The target is a NUDIX hydrolase from Niveibacterium, or possibly one domain of it. The site, approached by a 67-residue helical minibinder, spans several strands and the loops and helices around them.

Target sequence: MTTPDPAALPARPAARLIVLDASDRVLLFRFCHSTGPLAGSNFWATPGGALMPGESWRDAAARELREETGLAGLAIGPELGERSFAMPLPDGTWVRAEERFYLVRTTHTEIRHDGWSEAERCIMQEHRWWSADALAAAHNERFPRMLPELLAAAARTR

Starting binder: MTKKQLEKLFELAFSELEFLIKEGKELGLSKEEFEKKAYEVAEDFFKGLGVDYQQLVDAAVDYYESQ

Structure prediction before any mutation:
């Protein structure tokens, strides 16, 4: 079986956010997928998700920010990067995943979970603000592979 | 788990597998070496969830061989 040409696939766009506080710490969420005691994963992800039909990229970024963090009234900043790749969905269909990462700067670090869906409460375990030093020192954690280049891009937009 | 949850996990996992594909080609990994690493990544995302992720790994291996 060969993978389809990405250019021929239906798009599945997702807006993701690089949220930085006043100290340039980045907001990440730990995902836990365990159904047993002590089980879980050590991976962290940026906030964000798929666009709804008819939604613009920046509207999706704003909606996902509000839903996943409770932060309001923040401007969606410049695009820091994008990525496109072919991927299978669980039903076996193929899509072209399109990810765009937007910078958001905040002075407010209180994160609210009351906007999380029931599904999110089952798999999103916690949030944490990560300094660059903490990211570099974390040996048992999995972080998004694009994160270093996205943070470098954010530093250039200060 | 819901369909939406599973799709989100597939997206996160395959995003990582795409990086593994590029790295594996740069390093000249055999199909078997790549497949072993692909299973390790899939385990990090799906361990304990009762989800059949074999199709995800098979898709990554097929993609790897086609490159």
């Amino acid at each position: 079986m060969t993978t389809p040409d990405p250019a021929a696939l239906p798009a599945r766009p997702a807006a993701r956010l690089i949220v930085l506080d006043a100290s340039d710490r980045v907001l990440l969420f730990r995902f836990c997928h365990s159904t047993g005691p002590l089980a879980g994963s050590n991976f962290w992800a940026t906030p964000g998700g798929a666009l709804m039909p008819g939604e613009s990229w920046r509207d999706a970024a704003a909606r996902e920010l509000r839903e996943e963090t409770g932060l309001a009234g923040l401007a969606i900043g410049p695009e820091l990067g994008e990525r496109s790749f072919a991927m299978p969905l669980p039903d076996g269909t193929w899509v072209r995943a399109e990810e765009r990462f937007y910078l958001v700067r905040t002075t407010h670090t209180e994160i609210r979970h009351d906007g999380w869906s029931e599904a999110e409460r089952c798999i999103m375990q916690e949030h944490r603000w990560w300094s660059a030093d903490a990211l570099a020192a974390a040996h048992n954690e999995r972080f998004p592979r694009m994160l270093p280049e996205l943070l470098a891009a954010a530093a250039r937009t200060r | 788990m819901t369909k939406k949850q599973l799709e989100k996990l597939f997206e996160l996992a395959f995003s990582e597998l795409e990086f593994l594909i590029k790295e594996g080609k740069e390093l000249g990994l055999s199909k078997e070496e790549f497949e072993k690493k692909a299973y390790e990544v899939a385990e990090d995302f799906f361990k304990g969830l009762g989800v059949d992720y074999q199709q995800l790994v098979d898709a990554a291996v097929d993609y790897y061989e086609s490159q």

At the start, the binder's first helix lay along the target's largely nonpolar stretch from Phe85 to Pro90, with the target's charged Arg12, Arg83, Glu99 and Arg145 nearby. Every structure and binding effect described here was computed, and none was measured. Each design made swaps in the incumbent, the best binder so far, and replaced it only by outperforming it.

## Design 1: T2Y and F14N

In the predictions, T2Y with F14N appeared to compromise binding severely. The binder's Thr2, in a loop, had made no lasting contact, whereas its Phe14, in the first helix, had covered the target's Phe85 through Pro88. No reliable pose emerged. Small, polar asparagine was probably a poor cover for that greasy surface.

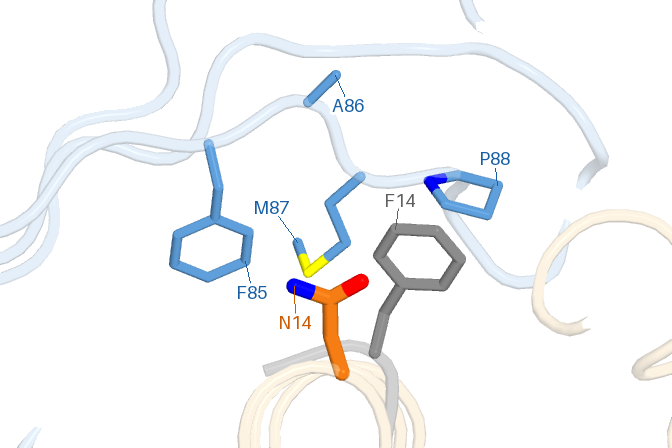
F14N beside target Phe85 to Pro88, with the old side chain gray, the new one orange and target residues blue. Only one of the repeated predictions is pictured each time, with dashes for its possible hydrogen bonds; the description keeps to bonds found in a majority of the models.

## Design 2: S15Y and A59F

Introducing S15Y and A59F lowered predicted affinity. The binder's Ser15 had hydrogen-bonded to the target's Arg83; tyrosine leaned against that arginine and bonded to Glu99 instead. In the third helix, Phe59 traded the target's Pro88 for Thr3. The binder's Phe14 also lost target Ala86 and Pro88, suggesting that the added bulk disturbed the fit.

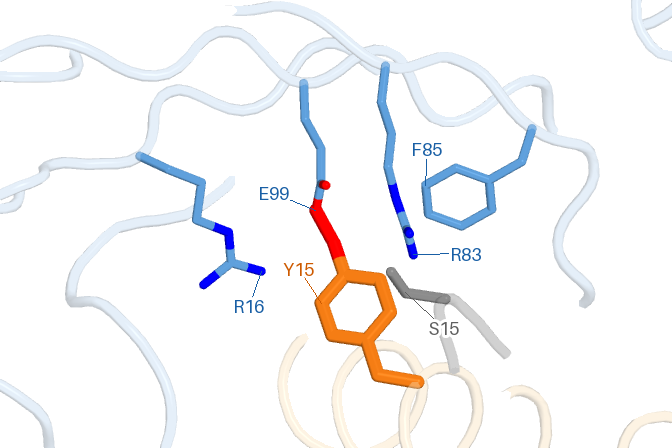
S15Y with target Arg16, Arg83, Phe85 and Glu99.

## Design 3: F14H and Q55R

With F14H and Q55R, the modelled complex seemed more loosely bound. Histidine, smaller and more polar than phenylalanine, kept the target's Phe85 and Met87 but missed Ala86 and Pro88. In the third helix, Gln55 had hydrogen-bonded to the target backbone at Leu89 and Pro90, while arginine bonded at Gly92. Either change could have been responsible.

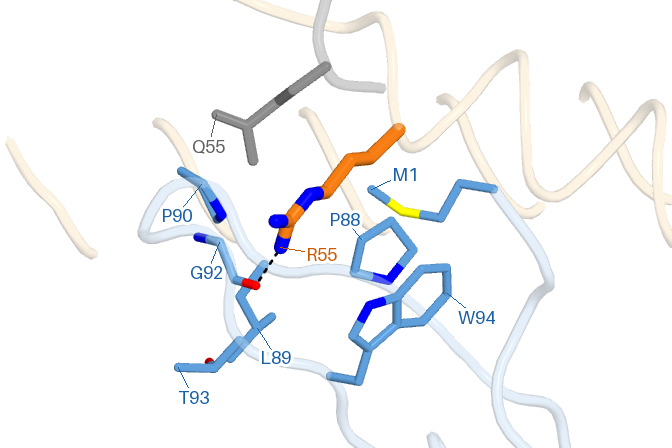
Q55R with target Met1, Pro88, Leu89, Pro90 and Gly92.

## Design 4: F19Y and Q55I

Of the incumbent and the variant carrying F19Y and Q55I, the better predicted binder was the variant. Tyrosine kept the ring's contacts with the target's Arg83 and Arg145 but left Met146. Ile55 gave up glutamine's hydrogen bonds and rested on target Gly92. The binder's Glu16 gained a salt bridge to target Arg145, which may have helped. Both swaps were carried forward.

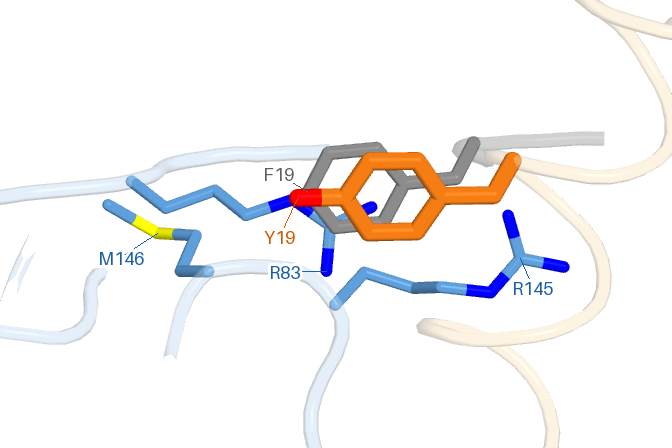
F19Y with target Arg83, Arg145 and Met146.

## Design 5: F10I and F14K

Together, F10I and F14K made the binder's predicted binding far worse. Its Phe10, one helical turn from Phe14, had lain against the target's Leu89 and Pro90. With both rings replaced, the binder found no dependable pose, plausibly because much of its nonpolar face had gone.

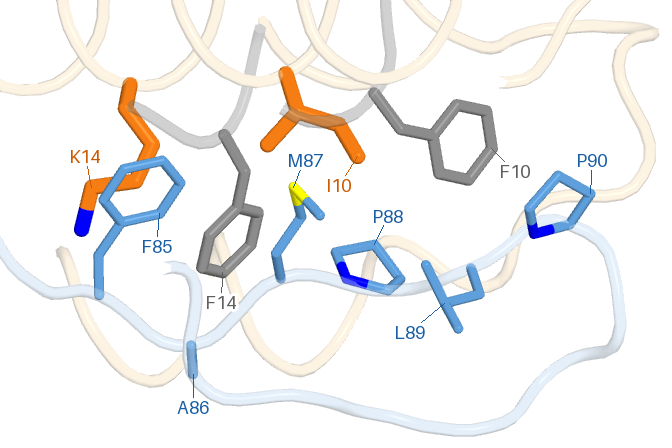
F10I and F14K along target Phe85 to Pro90.

## Design 6: L9R and Y19T

According to the modelling, L9R with Y19T appeared to weaken binding. In the first helix, Leu9 had touched the target's Ile123, whereas arginine met Phe31. Thr19 hydrogen-bonded to target Arg83 and touched Arg145 and Met146, but it probably offered less than a broad ring, which can lie flat against arginine.

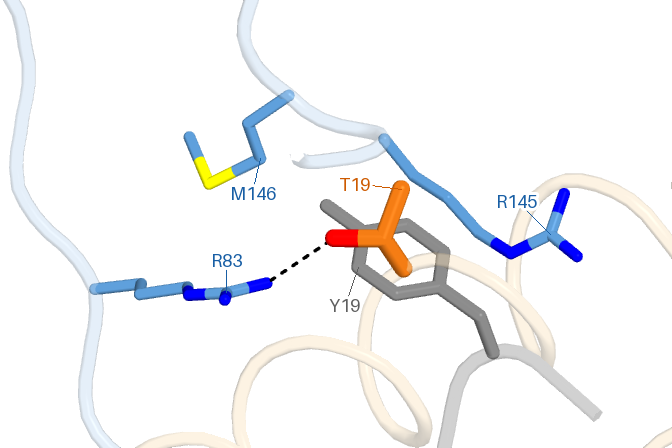
Y19T with target Arg83, Arg145 and Met146.

## Design 7: F14L and D62V

Introducing F14L and D62V sharply lowered computed affinity. Leucine reached only the target's Phe85 and Met87. In the third helix, Asp62 had grazed target Met1 and Thr3, and valine made no regular contact. The pose moved, and the binder's Ser15 lost its bonds to target Arg83. Being nonpolar may not have been enough at position 14.

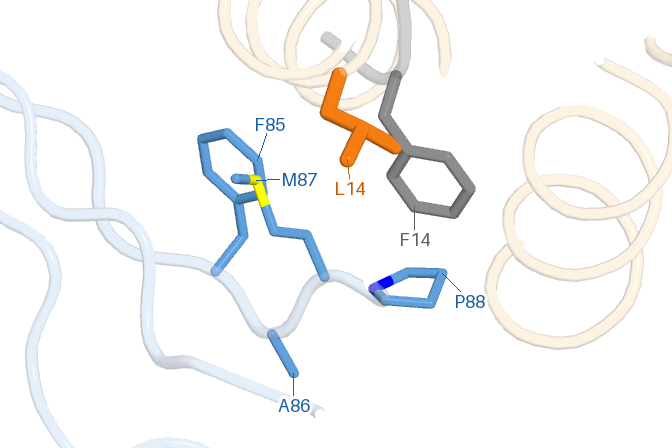
F14L with target Phe85 to Pro88.

## Design 8: E7Q, E11D and F14K

With E7Q, E11D and F14K, the predicted complex seemed much more loosely bound. Gln7 lost glutamate's salt bridge to the target's Arg12 and its contacts with Leu89 and Pro90. The shorter Asp11 kept its own bridge to Arg12 but left target Met87. Lys14 paired with target Glu99 while abandoning Ala86 and Pro88. The new charge pair apparently could not repay the lost packing.

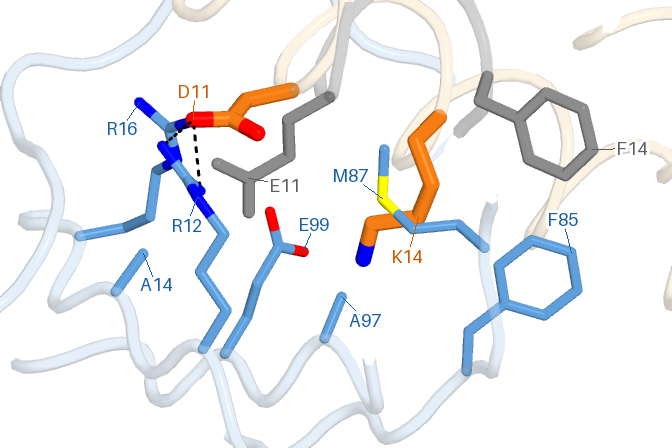
F14K and E11D with target Arg12, Phe85, Met87, Ala97 and Glu99.

## Design 9: L6V and S15A

Between the incumbent and the variant with L6V and S15A, neither was the better predicted binder. Valine, early in the first helix, still touched the target's Pro90. Ala15 stayed against target Phe85 but lost the hydrogen bonds to Arg83, suggesting that these were dispensable if the residue remained small. The incumbent stayed.

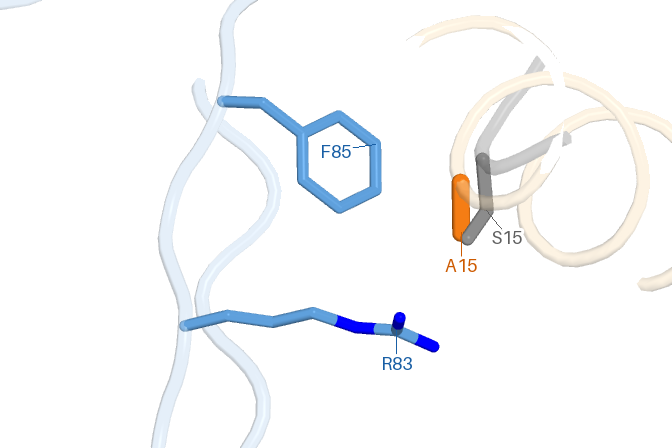
S15A with target Arg83 and Phe85.

## Design 10: F10M and D62A

The pair F10M and D62A made the binder much worse at binding in the model. Methionine still met the target's Leu89 and Pro90, and alanine, like aspartate, only brushed Met1 and Thr3. These contacts did not explain so large a drop, though a flexible chain may substitute poorly for a rigid ring.

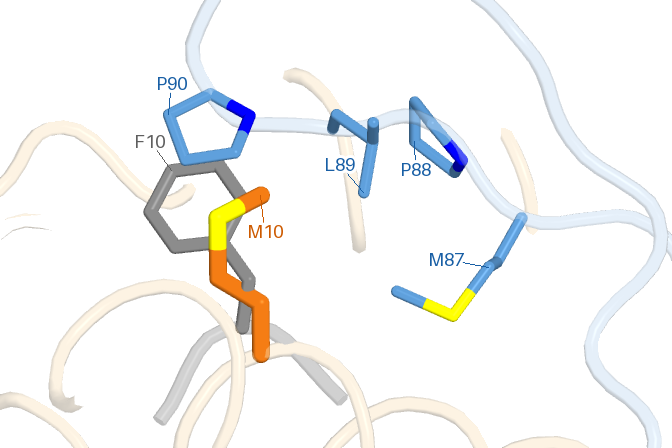
F10M with target Met87 to Pro90.

## Design 11: F14R and F45Y

In the predictions, F14R with F45Y appeared neutral, so the incumbent stayed. Arginine lay on the target's Phe85 and Met87 and hydrogen-bonded to the Ala86 backbone. In the second helix, Tyr45 kept phenylalanine's contact with target Phe43. Arginine's flat tip and new bond may have compensated for the missing ring, although Tyr45 could also have masked a loss.

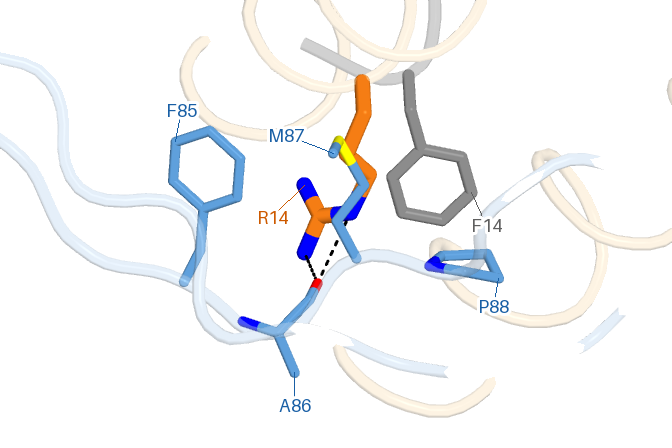
F14R with target Phe85 to Pro88.

## Design 12: Q5L and F10W

Introducing Q5L and F10W raised predicted affinity. In the first helix, Leu5 kept the target's nonpolar Ala119 and Ile123 and dropped glutamine's contact with Glu120. Trp10 still covered target Leu89 and Pro90 and added a hydrogen bond to the Pro88 backbone, which an indole NH can donate and phenylalanine cannot. Either swap could have helped, and both were carried forward.

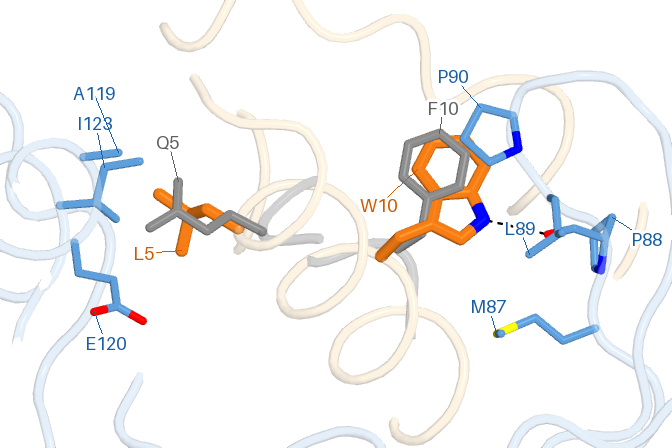
F10W and Q5L with target Met87 to Pro90, Ala119, Glu120 and Ile123.

## Design 13: Y19F and F45L

With Y19F and F45L, the computed complex seemed less tightly bound. In the incumbent, Tyr19 now touched the target's Met146 and hydrogen-bonded to Glu149; phenylalanine lost both interactions. Leu45 kept target Phe43 and added Phe31 and His33. The missing hydroxyl was a plausible cause, though it was not tested alone.

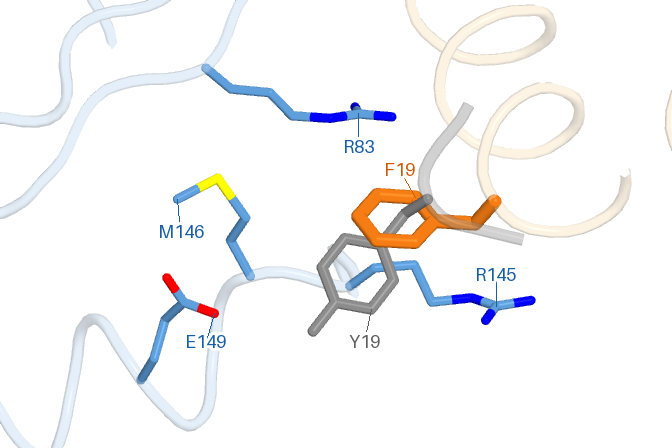
Y19F with target Arg83, Arg145, Met146 and Glu149.

## Design 14: S15P, V41L and D62E

Of the incumbent and the variant with S15P, V41L and D62E, the better predicted binder was the incumbent, by a wide margin. Proline lost serine's hydrogen bonds to the target's Arg83 and Glu99. Leu41, in the second helix, skimmed target Arg142 instead of Arg145, and Glu62 stayed on Met1. Since alanine had been tolerated at position 15, proline's tendency to distort helices was the likelier problem.

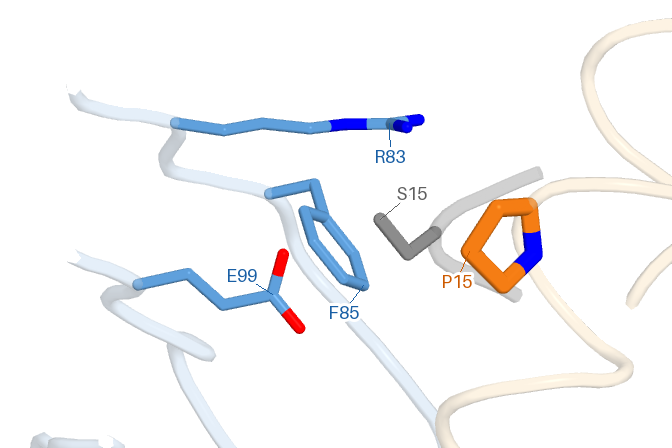
S15P with target Arg83, Phe85 and Glu99.

## Design 15: L5M and Y19R

Together, L5M and Y19R made predicted binding worse. The binder's Met5 left the target's Ala119, kept Ile123 and reached Phe31, Glu120 and Met124. Arg19 lost tyrosine's partners and bonded to the target's Phe143 backbone, close to the like charge of Arg142. The binder settled differently, perhaps because this arginine-rich patch repelled another cation.

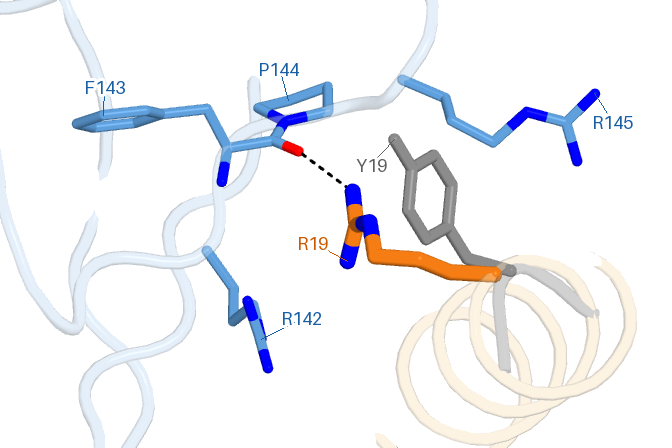
Y19R with target Arg142 to Arg145, the old binder overlaid on the new pose.

## Design 16: D44N and D62S

According to the modelling, D44N with D62S appeared to leave binding unchanged. In the second helix, asparagine replaced a salt bridge to the target's Arg142 with a hydrogen bond and added a backbone bond to Asn42. Ser62 bonded to the target's Met1 backbone. Neither negative charge seemed essential, and the incumbent stayed.

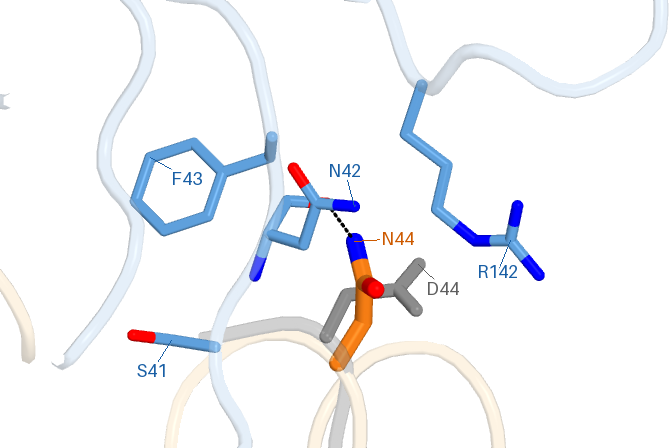
D44N with target Ser41, Asn42, Phe43 and Arg142.

## Design 17: F14L and E18N

Introducing F14L and E18N greatly lowered modelled affinity. Leucine matched phenylalanine's contacts with the target's Phe85, Met87 and Pro88. A turn along, Asn18 stayed on Phe85 and reduced glutamate's salt bridge with target Arg83 to a hydrogen bond. Such modest changes hardly explained the drop, but both designs containing Leu14 had now fared very poorly.

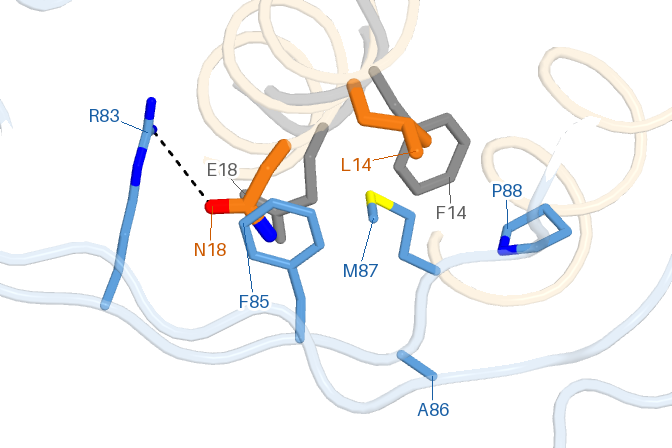
F14L and E18N with target Arg83 and Phe85 to Pro88.

## Design 18: L6M, E11Q and E18I

With L6M, E11Q and E18I, the predicted complex seemed more tightly bound. Neither leucine nor methionine at position 6 held a lasting contact. Gln11 gave up the salt bridge to the target's Arg12, but escaped the like charge of Glu99 and nestled against Met87 and Ala97. Ile18 lost the bridge to target Arg83 and kept Phe85. Less repulsion and better nonpolar packing probably outweighed the lost charge pairs. All three swaps were kept.

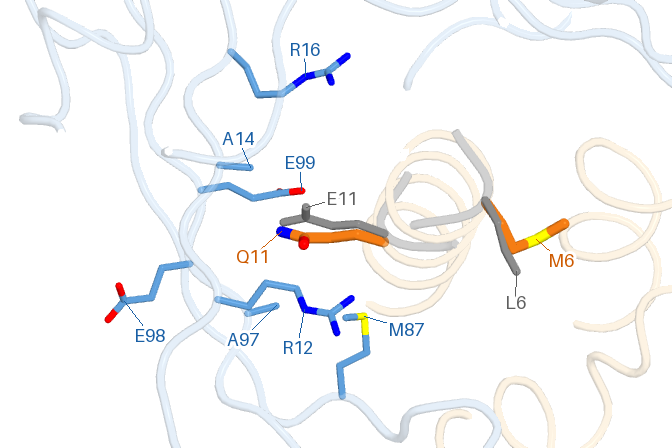
E11Q and L6M, with target Arg12, Met87, Ala97 and Glu99.

## What the predictions favored

Design 18 was the best overall, with a confidently modelled interface and far better predicted binding than the start. It carried Q5L, L6M, F10W, E11Q, E18I, F19Y and Q55I.

Final binder: MTKKLMEKLWQLAFSELIYLIKEGKELGLSKEEFEKKAYEVAEDFFKGLGVDYQILVDAAVDYYESQ

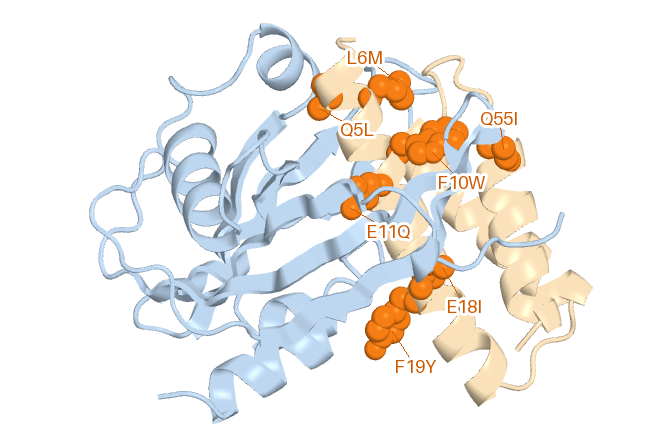
The final complex, with the target pale blue, the binder pale orange and side chains that differ from the start as orange spheres.

Because swaps always came in groups, preferences at single positions remained inferences. The binder's first helix carried most of the interface. The predictions favored large, flat side chains against the target's Phe85 to Pro90: tryptophan at binder position 10 and phenylalanine at 14, where arginine was the only replacement seen without a loss. They also favored a small residue at 15, and tyrosine at 19 to lie on target Arg145 and reach Glu149.

Around that core, the favored binder had uncharged glutamine at 11 near target Glu99, and nonpolar residues at 5, 18 and 55, facing target Ile123, Phe85 and Pro88 respectively. The choices to avoid, on these predictions, were aliphatic side chains at 10, asparagine, histidine, lysine or leucine at 14, bulk or proline at 15, and arginine or threonine at 19.